Researcher: The target is the bacterial ribonuclease VapC: MRAVLDTNVIISRYLTPHGRVARIVDLWEADAFELIVSEVILSEYGRVLRYPRHRRVHRLTDTQLAELDDAFREFSELITPDETPAVIEDERDDDHFLAAAAAGRVDGLVTGDPHLLKLGIYRGIPILRPADFLARYFHE

The starting binder is a nanobody: QVQLVESGGGLVQPGGRLRLSCAASGFSRRMYKMQWYRQSPGTERELVAAIRIIFGVPDYGDSVKGRFTISRDNAKTTVYLEMNSLKPEDTATYYCSAIDSEGEYWGRGTQVTVSS

A model of the two together, with the target as the first chain:
């Protein structure tokens, strides 16, 4: 089973590690599904984890953040989308998740972002809230 | 079949040190977390330390924080517990556990005795 996770889903593991959203990252770390990424997605994960407001919460050192960057690259499937669709007119940053989901032929795109969620399905790919992803694929 | 084999227990004087090892084998799925628990007779098992396999930020029980260190060997799926400044209260059977997406697995334990 293959999925793309938006940035807020990923960083939740390190900001609120006991929540249901963090459970999804725990499942990825346990090799329960394949995480699909692009270079743009990897760059965004690293950049957002380094925001001062997030650093004050997770308290990871620069060395630990670099180890996380390496882990996301090493333990994910890296794909290179051929095109970035212009589907979300007001949120162009979200288009790279859709591009990766289509190019990676994923079973779900996991997000809490209403702009992505309003699409419902993109090229046959369900766009799911974290709770719905866990319920559908992990019976949680 | 999953096997966890603890070693390194023994008798030590107060203030001494020990290093426990847990070797894991037979996993068909990647472990995401390995842990040390301990139990004295008549008590419940208590968490001593935990470490994540992909990203190794450790977690510790309050009674051992600052004295014990958990670490892992990436090459062999082996987890270690360095125990320093040992106290009689640390006397227990120490159990290794490992967690994958399907469940939690346990070793048979190794005895640590801290006594003069």
């Amino acid at each position: 089973m293959r999925a793309v996770l938006d940035t807020n889903v990923i960083i939740s593991r390190y900001l609120t590690p006991h929540g249901r959203v963090a459970r999804i990252v725990d499942l990825w770390e346990a090799d329960a599904f394949e995480l699909i990424v692009s270079e743009v997605i990897l760059s965004e994960y690293g950049r957002v984890l380094r925001y001062p407001r997030h650093r004050r919460v997770h308290r990871l050192t620069d060395t630990q953040l670099a180890e996380l960057d390496d882990a996301f690259r090493e333990f994910s499937e890296l794909i290179t989308p051929d095109e970035t669709p212009a589907v979300i007119e007001d949120e162009r940053d979200d288009d790279h998740f859709l591009a990766a989901a289509a190019a990676g032929r994923v079973d779900g795109l996991v997000t809490g972002d209403p702009h992505l969620l309003k699409l419902g399905i993109y090229r046959g790919i369900p766009i799911l809230r974290p709770a719905d992803f866990l319920a559908r694929y992990f019976h949680e | 079949q999953v096997q966890l084999v603890e070693s390194g227990g023994g008798l030590v004087q107060p203030g001494g040190r020990l290093r426990l090892s847990c070797a894991a084998s037979g996993f068909s799925r990647r472990m995401y977390k390995m842990q040390w628990y301990r139990q004295s007779p008549g008590t419940e098992r208590e968490l001593v330390a935990a470490i994540r396999i992909i990203f190794g930020v450790p977690d510790y029980g309050d009674s051992v924080k600052g004295r014990f260190t958990i670490s892992r060997d990436n090459a062999k799926t082996t987890v270690y517990l360095e125990m320093n400044s040992l106290k009689p209260e640390d006397t227990a059977t120490y159990y290794c556990s490992a967690i994958d997406s399907e469940g939690e697995y346990w070793g048979r334990g190794t005895q640590v005795t801290v006594s003069s």

Which site are we looking at?

Modeller: A mostly helical surface of VapC. It has acidic Asp26, Glu29, Asp31 and Glu67, basic Arg13 and Arg23, and nonpolar or aromatic residues including Tyr14, Trp28, Leu60, Leu68, Ala71 and Phe75. All structures and binding effects here are computed, with no experimental measurements behind them. Numbering is sequential along each chain rather than by an antibody scheme.

Researcher: What does Arg30Ile do in the nanobody's CDR1?

Modeller: The starting design cannot be placed reliably on VapC, so Arg30 has no known partners. The mutant is expected to be a weaker binder and is set aside. Its placement is also uncertain, leaving no contacts to explain the result.

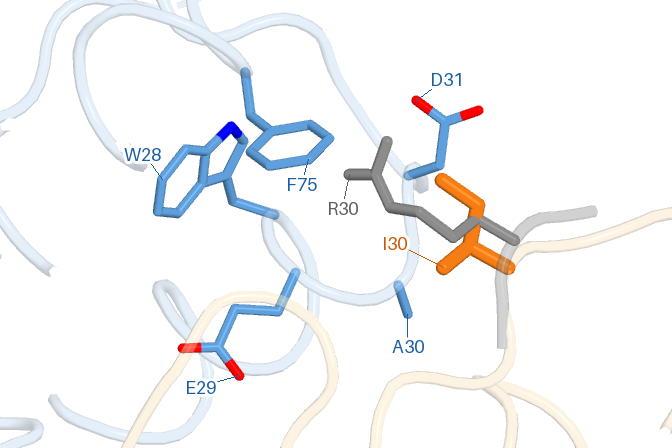
Arg30Ile near target Trp28, Glu29, Asp31 and Phe75, with the old side chain gray, the new one orange and target residues blue. Throughout, dashed lines are the polar contacts of just the one model drawn; some don't hold up in repeat predictions, and the text doesn't count them.

Researcher: And Phe55Tyr in CDR2, where the old contacts are likewise unknown?

Modeller: This is predicted to improve binding greatly, and it becomes the best design so far. The nanobody now has a well-defined position. Tyr55 lies against target Tyr14, Glu29, Glu67, Leu68 and Ala71, and hydrogen-bonds to Glu29. Only a hydroxyl is added, so that group probably anchors a ring otherwise suited to the nonpolar surface.

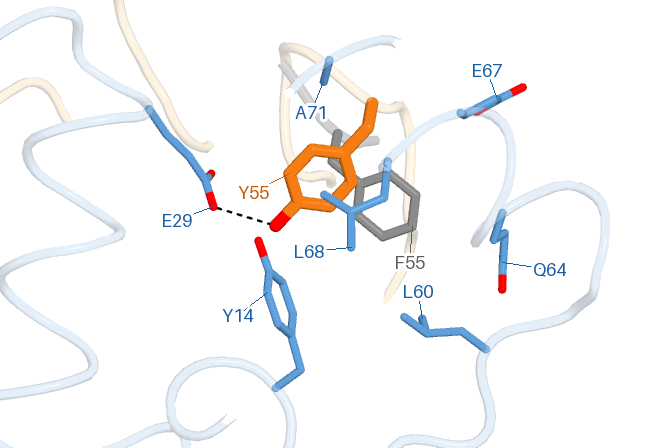
Phe55Tyr with target Tyr14, Glu29, Glu67, Leu68 and Ala71.

Researcher: What about Ile99Ser + Ser101Gln in CDR3?

Modeller: Ile99 has no lasting contact with VapC, while Ser101 forms a backbone hydrogen bond with target Arg23. The pair is expected to enhance affinity, and both are carried forward. Gln101 keeps that bond and also reaches target Ala32, while Ser99 stays out of contact. The longer side chain may help, but neither substitution can be credited separately.

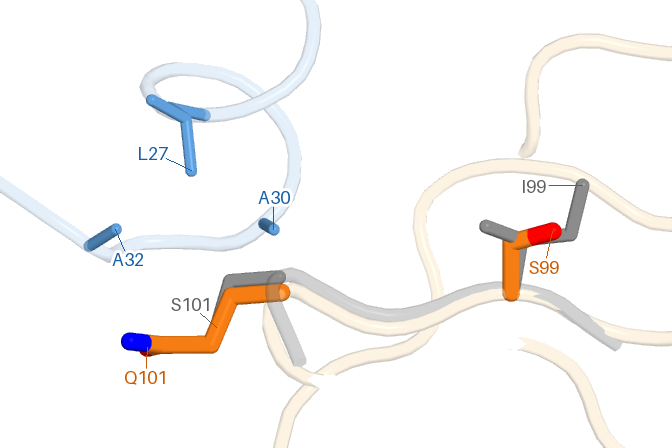
Ile99Ser + Ser101Gln with target Leu27, Ala30 and Ala32.

Researcher: Val57 in CDR2 rests against target Leu60. How does Val57Ala fare?

Modeller: It is predicted to bind more weakly than the best design so far, so valine stays. Ala57 makes no consistent contact with the target. A lone methyl group is probably too short to preserve the hydrophobic contact with Leu60.

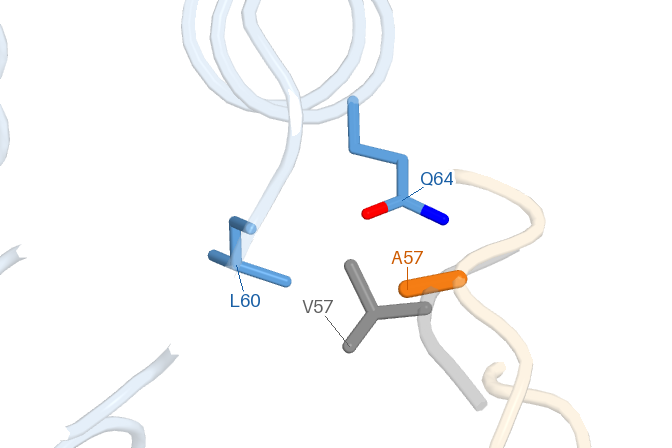
Val57Ala with target Leu60 and Gln64.

Researcher: Consider Ile54Val + Gln101His.

Modeller: Ile54, in CDR2, nestles among target Trp28, Glu29, Ala71 and Phe75, and Gln101 contacts Arg23 and Ala32. The mutant is predicted to destabilize the complex severely and is dropped. Val54 retains only Phe75, whereas His101 keeps the glutamine's contacts and adds target Leu27. Poorer filling by the shorter valine is a plausible cause, though the histidine could contribute.

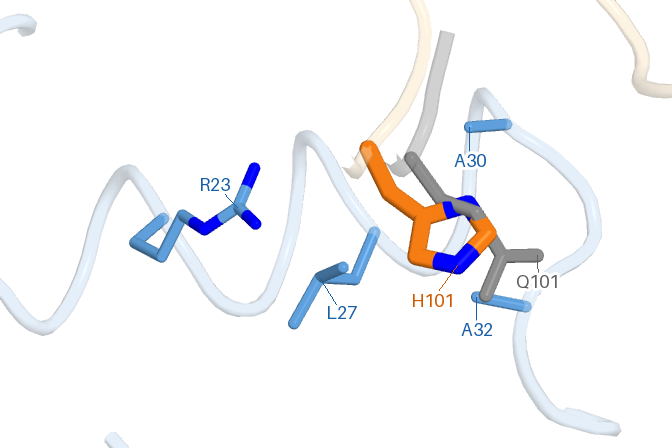
Gln101His with target Arg23, Leu27, Ala30 and Ala32.

Researcher: What happens with Tyr32Ile + Gly56Leu?

Modeller: Tyr32 in CDR1 covers target Asp26, Glu29 and Ala30, and Gly56 in CDR2 only grazes Glu67. This is expected to be a much weaker binder, so neither substitution is kept. The nanobody no longer settles into a reliable position. Losing the broad aromatic ring could be responsible, as could crowding the loop with leucine where glycine had no side chain.

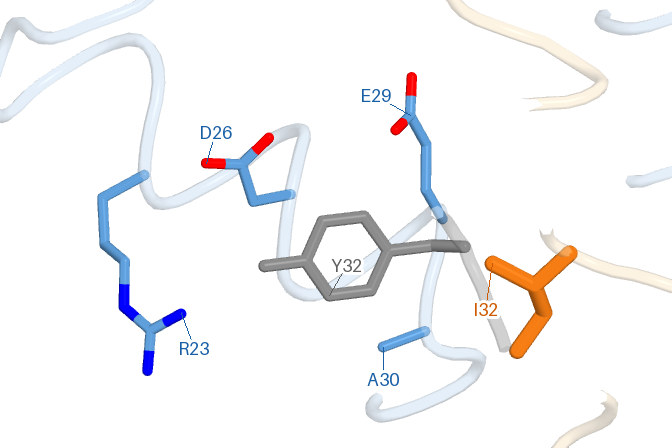
Tyr32Ile with target Arg23, Asp26, Glu29 and Ala30.

Researcher: How about Arg30Lys + Tyr55Lys?

Modeller: In the best design so far, Arg30 hydrogen-bonds to the backbone of target Glu29 and lies against Asp31 and Phe75. Tyr55 hydrogen-bonds to target Tyr14 and Glu29, its ring also meeting Leu68 and Ala71. The lysines are expected to reduce affinity sharply and are rejected. No dependable binding arrangement remains. Positive charge might seem suited to this acidic patch, but lysine offers neither arginine's flat, multiple-donor tip nor tyrosine's ring, and either loss could matter.

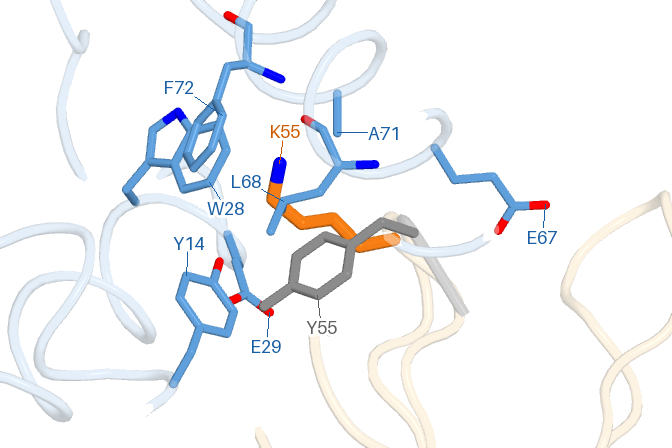
Tyr55Lys, with the mutant overlaid on the earlier design's pose, near target Tyr14, Glu29, Leu68 and Ala71.

Researcher: And Ile54Phe + Glu102Asp?

Modeller: Ile54 touches target Trp28, Glu29, Ala71 and Phe75, while Glu102 in CDR3 has no regular partner. The mutant is predicted to bind far more weakly and goes no further. Phe54 touches only Phe75, and Asp102 remains unengaged. The nanobody's Tyr55 loses its hydrogen bond to Tyr14 and its contact with Ala71, although the nanobody's Arg72 gains a salt bridge to target Glu67. The bulky ring may displace CDR2, but the aspartate's share is unknown.

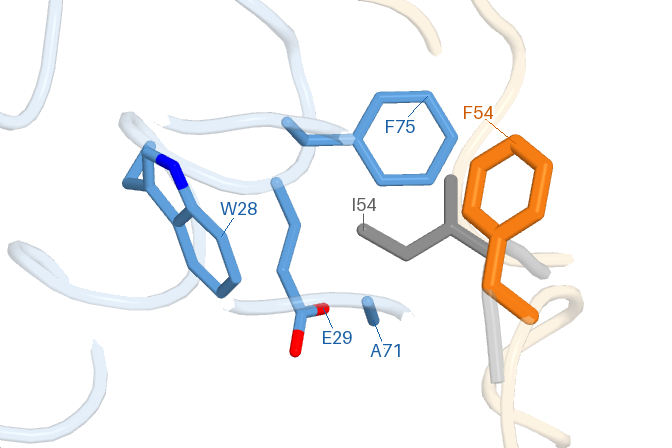
Ile54Phe with target Trp28, Glu29, Ala71 and Phe75.

Researcher: What of Arg30Ala + Ile54Phe? Both original residues touch target Glu29 and Phe75.

Modeller: The combination is predicted to impair binding heavily and is discarded. This time the nanobody cannot be placed with confidence. Alanine lacks arginine's reach and side-chain hydrogen bonds, and phenylalanine may fit poorly next to it, so two neighbouring anchors are probably disturbed together.

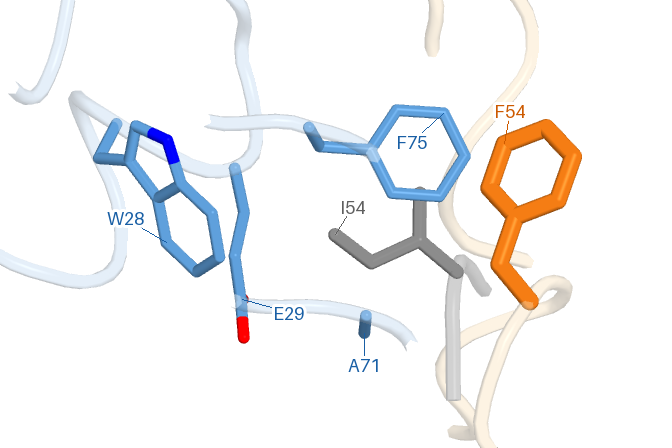
Ile54Phe in this mutant, with target Trp28, Glu29, Ala71 and Phe75.

Researcher: What follows from Arg52His + Gln101Val?

Modeller: Arg52 in CDR2 forms salt bridges with target Asp26 and Glu29, close to the similarly charged Arg13. Gln101 has its backbone bond with Arg23 and touches Ala32. The mutant is expected to be a far weaker binder and is not retained. His52 hydrogen-bonds to Arg13 and Glu29 but forms no salt bridge. Val101 touches target Ala30 and Ala32, without the Arg23 bond. Elsewhere, the nanobody's Arg30 gains a salt bridge to Asp31, and Ile54 leaves Trp28. A mostly neutral histidine probably cannot replace the charge pairing, though the losses cannot be separated.

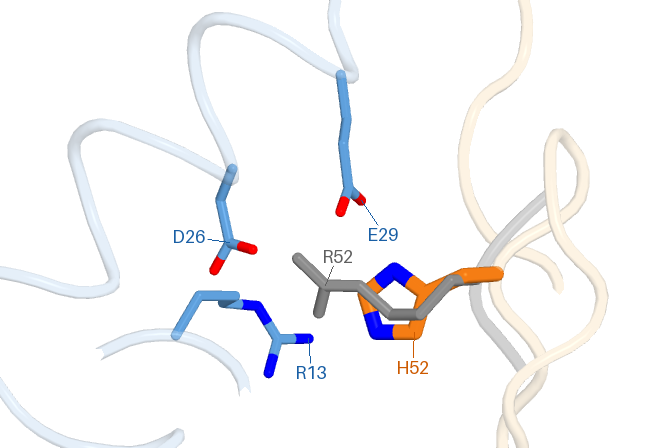
Arg52His with target Arg13, Asp26 and Glu29.

Researcher: Arg52Lys alone keeps the positive charge that pairs with Asp26 and Glu29. What is the result?

Modeller: It is predicted to destabilize the complex greatly, so Arg52 remains. The binding position becomes uncertain. Charge alone appears insufficient: arginine's longer reach and forked guanidinium group probably let it span both carboxylates in a way lysine cannot.

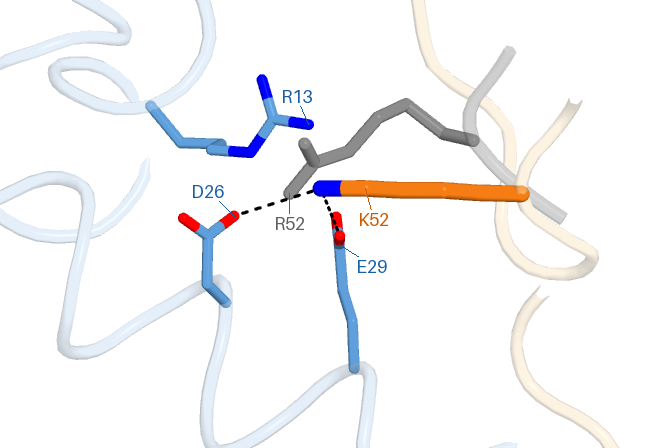
Arg52Lys with target Arg13, Asp26 and Glu29.

Researcher: And Ile54Leu, at the position touching Trp28, Glu29, Ala71 and Phe75?

Modeller: It is predicted to leave binding essentially unchanged, and the best design so far keeps isoleucine. Leu54 gives up Ala71 but holds the others, while the nanobody's Arg30 trades its Phe75 contact for a salt bridge with Asp31. Leucine matches isoleucine in size, which may explain why it preserves the Trp28 and Glu29 contacts that the valine and phenylalanine mutants lack.

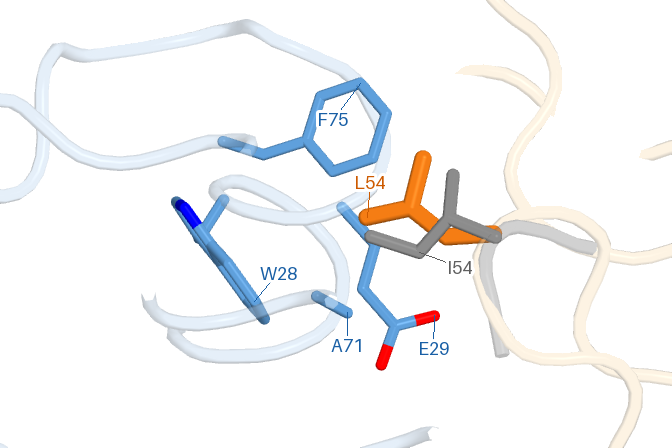
Ile54Leu with target Trp28, Glu29, Ala71 and Phe75.

Researcher: Arg30 meets the Glu29 backbone, Asp31 and Phe75. What does Arg30Glu do?

Modeller: This substitution is expected to reduce affinity drastically and is left behind. The mutant has no trustworthy placement. Glutamate cannot donate a hydrogen bond to a backbone carbonyl, and it would bring negative charge beside the target's Glu29 and Asp31, so lost bonding and repulsion are both likely.

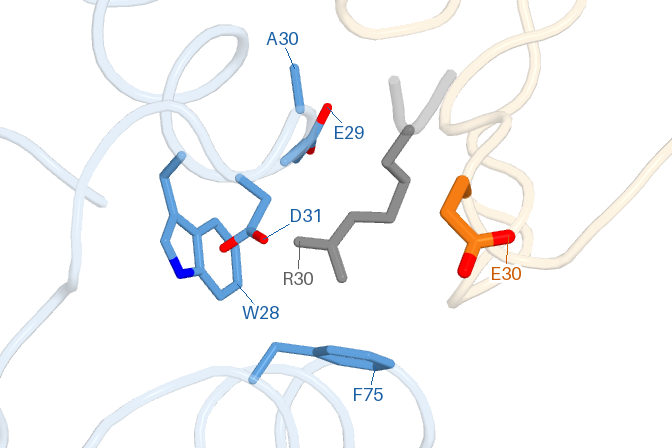
Arg30Glu with target Trp28, Glu29, Ala30, Asp31 and Phe75.

Researcher: How does Gln101Phe compare, given the glutamine's contacts with Arg23 and Ala32?

Modeller: The mutant is predicted to bind more weakly, and Gln101 stays. Phe101 still touches Ala32, but the backbone hydrogen bond with Arg23 disappears. Serine, glutamine and histidine all keep that bond, while valine and phenylalanine do not, suggesting that polar side chains here help the loop sit suitably.

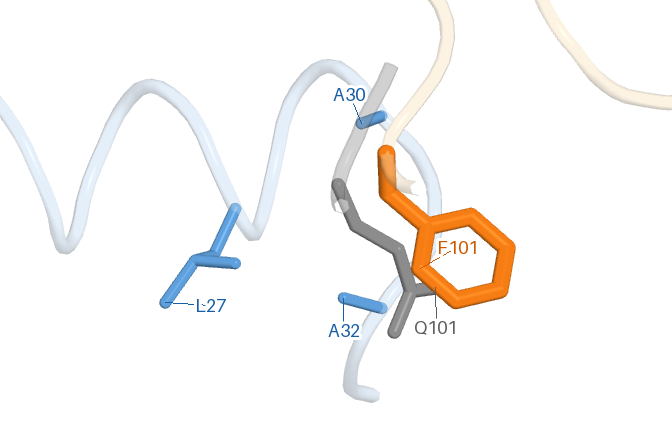
Gln101Phe with target Leu27, Ala30 and Ala32.

Researcher: Glu102 has no persistent contact with VapC. What about Glu102Phe?

Modeller: It is predicted to stabilize the complex and becomes the best design so far. Phe102 has no persistent target contact either, so contacts do not explain the gain. Removing a negative charge near an acidic site, or altering the shape of CDR3, might help, but both ideas are speculative.

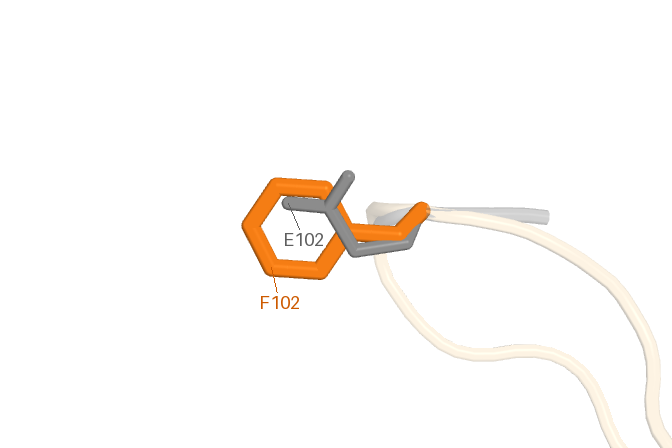
Glu102Phe, with no target residue close enough to be drawn.

Researcher: What is the effect of Arg30Gly + Arg52Asp?

Modeller: Arg30 now hydrogen-bonds to the backbones of target Trp28 and Glu29 and touches Ala30, Asp31 and Phe75. Arg52 still bridges Asp26 and Glu29. The pair is predicted to impair binding severely and is not adopted. No clear binding position survives. Glycine removes one arginine's side chain altogether, and aspartate faces the other's acidic partners with a like charge, so both probably contribute.

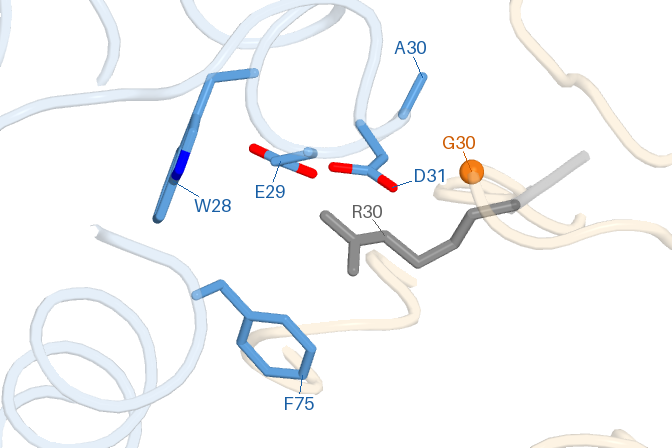
Arg30Gly, with the mutant overlaid on the earlier design's pose, near target Trp28, Glu29, Asp31 and Phe75.

Researcher: With Phe102 present, Val57 contacts target Gln64 as well as Leu60. How does Val57Ala do here?

Modeller: It is again expected to be a weaker binder, so valine is kept. Ala57 only brushes Leu60 and misses Gln64. The same result in both backgrounds suggests that valine's extra methyl groups provide useful packing.

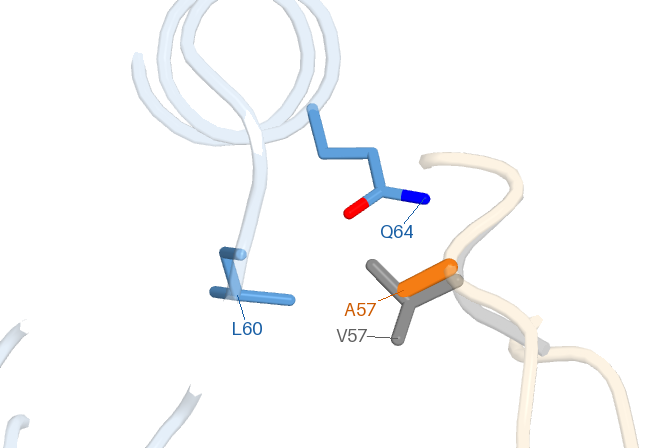
Val57Ala with target Leu60 and Gln64.

Researcher: And Arg29Gly in CDR1? The nanobody's Arg29 makes no sustained contact with the target.

Modeller: Affinity is expected to stay about the same, and the substitution is not carried forward. Gly29 is also out of contact. Unlike its neighbour Arg30, this arginine seems to contribute little, so a charge's placement probably matters more than its mere presence.

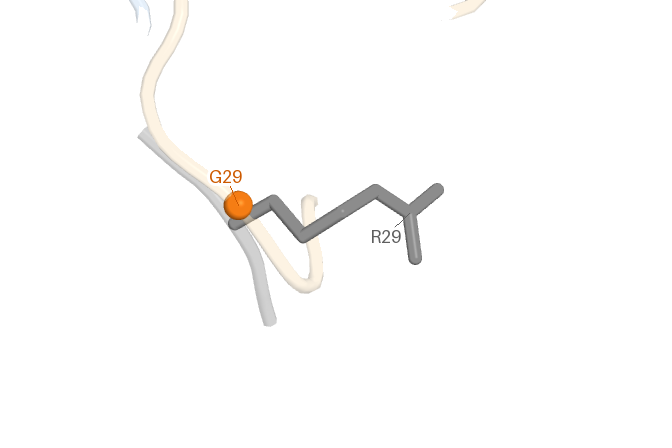
Arg29Gly, with no target residue close enough to be drawn.

Researcher: Which design is best overall?

Modeller: The one carrying Phe55Tyr + Ile99Ser + Ser101Gln + Glu102Phe. It has a confidently modelled interface and is predicted to bind far more tightly than the starting nanobody. Its sequence is: QVQLVESGGGLVQPGGRLRLSCAASGFSRRMYKMQWYRQSPGTERELVAAIRIIYGVPDYGDSVKGRFTISRDNAKTTVYLEMNSLKPEDTATYYCSASDQFGEYWGRGTQVTVSS

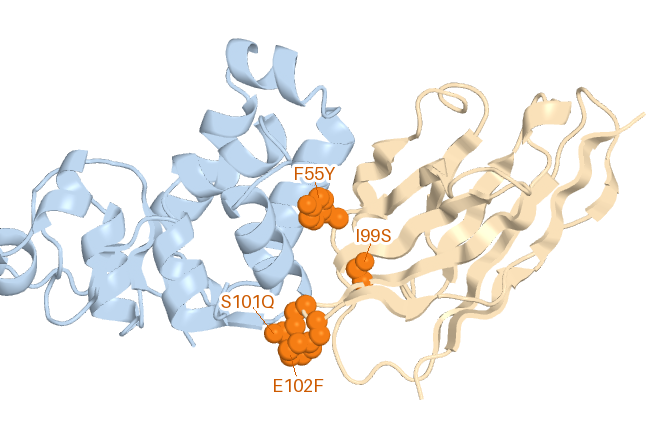
The whole final complex, with VapC pale blue, the nanobody pale orange and side chains that differ from the start as orange spheres.

Researcher: So what does this target want from a binder?

Modeller: The predictions favor surrounding target Glu29 with CDR1 and CDR2 side chains. Tyrosine at binder position 55 hydrogen-bonds to it and to Tyr14 while covering Leu68 and Ala71. Arginine at 52 bridges it and Asp26, and arginine at 30 bonds to the Trp28 and Glu29 backbone. Tyr32 covers the same stretch, though its contribution is not isolated.

They also favor a medium aliphatic residue, isoleucine or leucine, at 54 against Trp28 and Phe75, and valine over alanine at 57 against Leu60. In CDR3 they prefer glutamine at 101, with its backbone bond to Arg23, and phenylalanine over glutamate at 102, for reasons the contacts leave open.

They argue against acidic residues at 30 or 52, lysine in place of Arg52, and phenylalanine at 101. Shrinking or enlarging position 54 also looks unfavorable, although that evidence comes only from paired substitutions.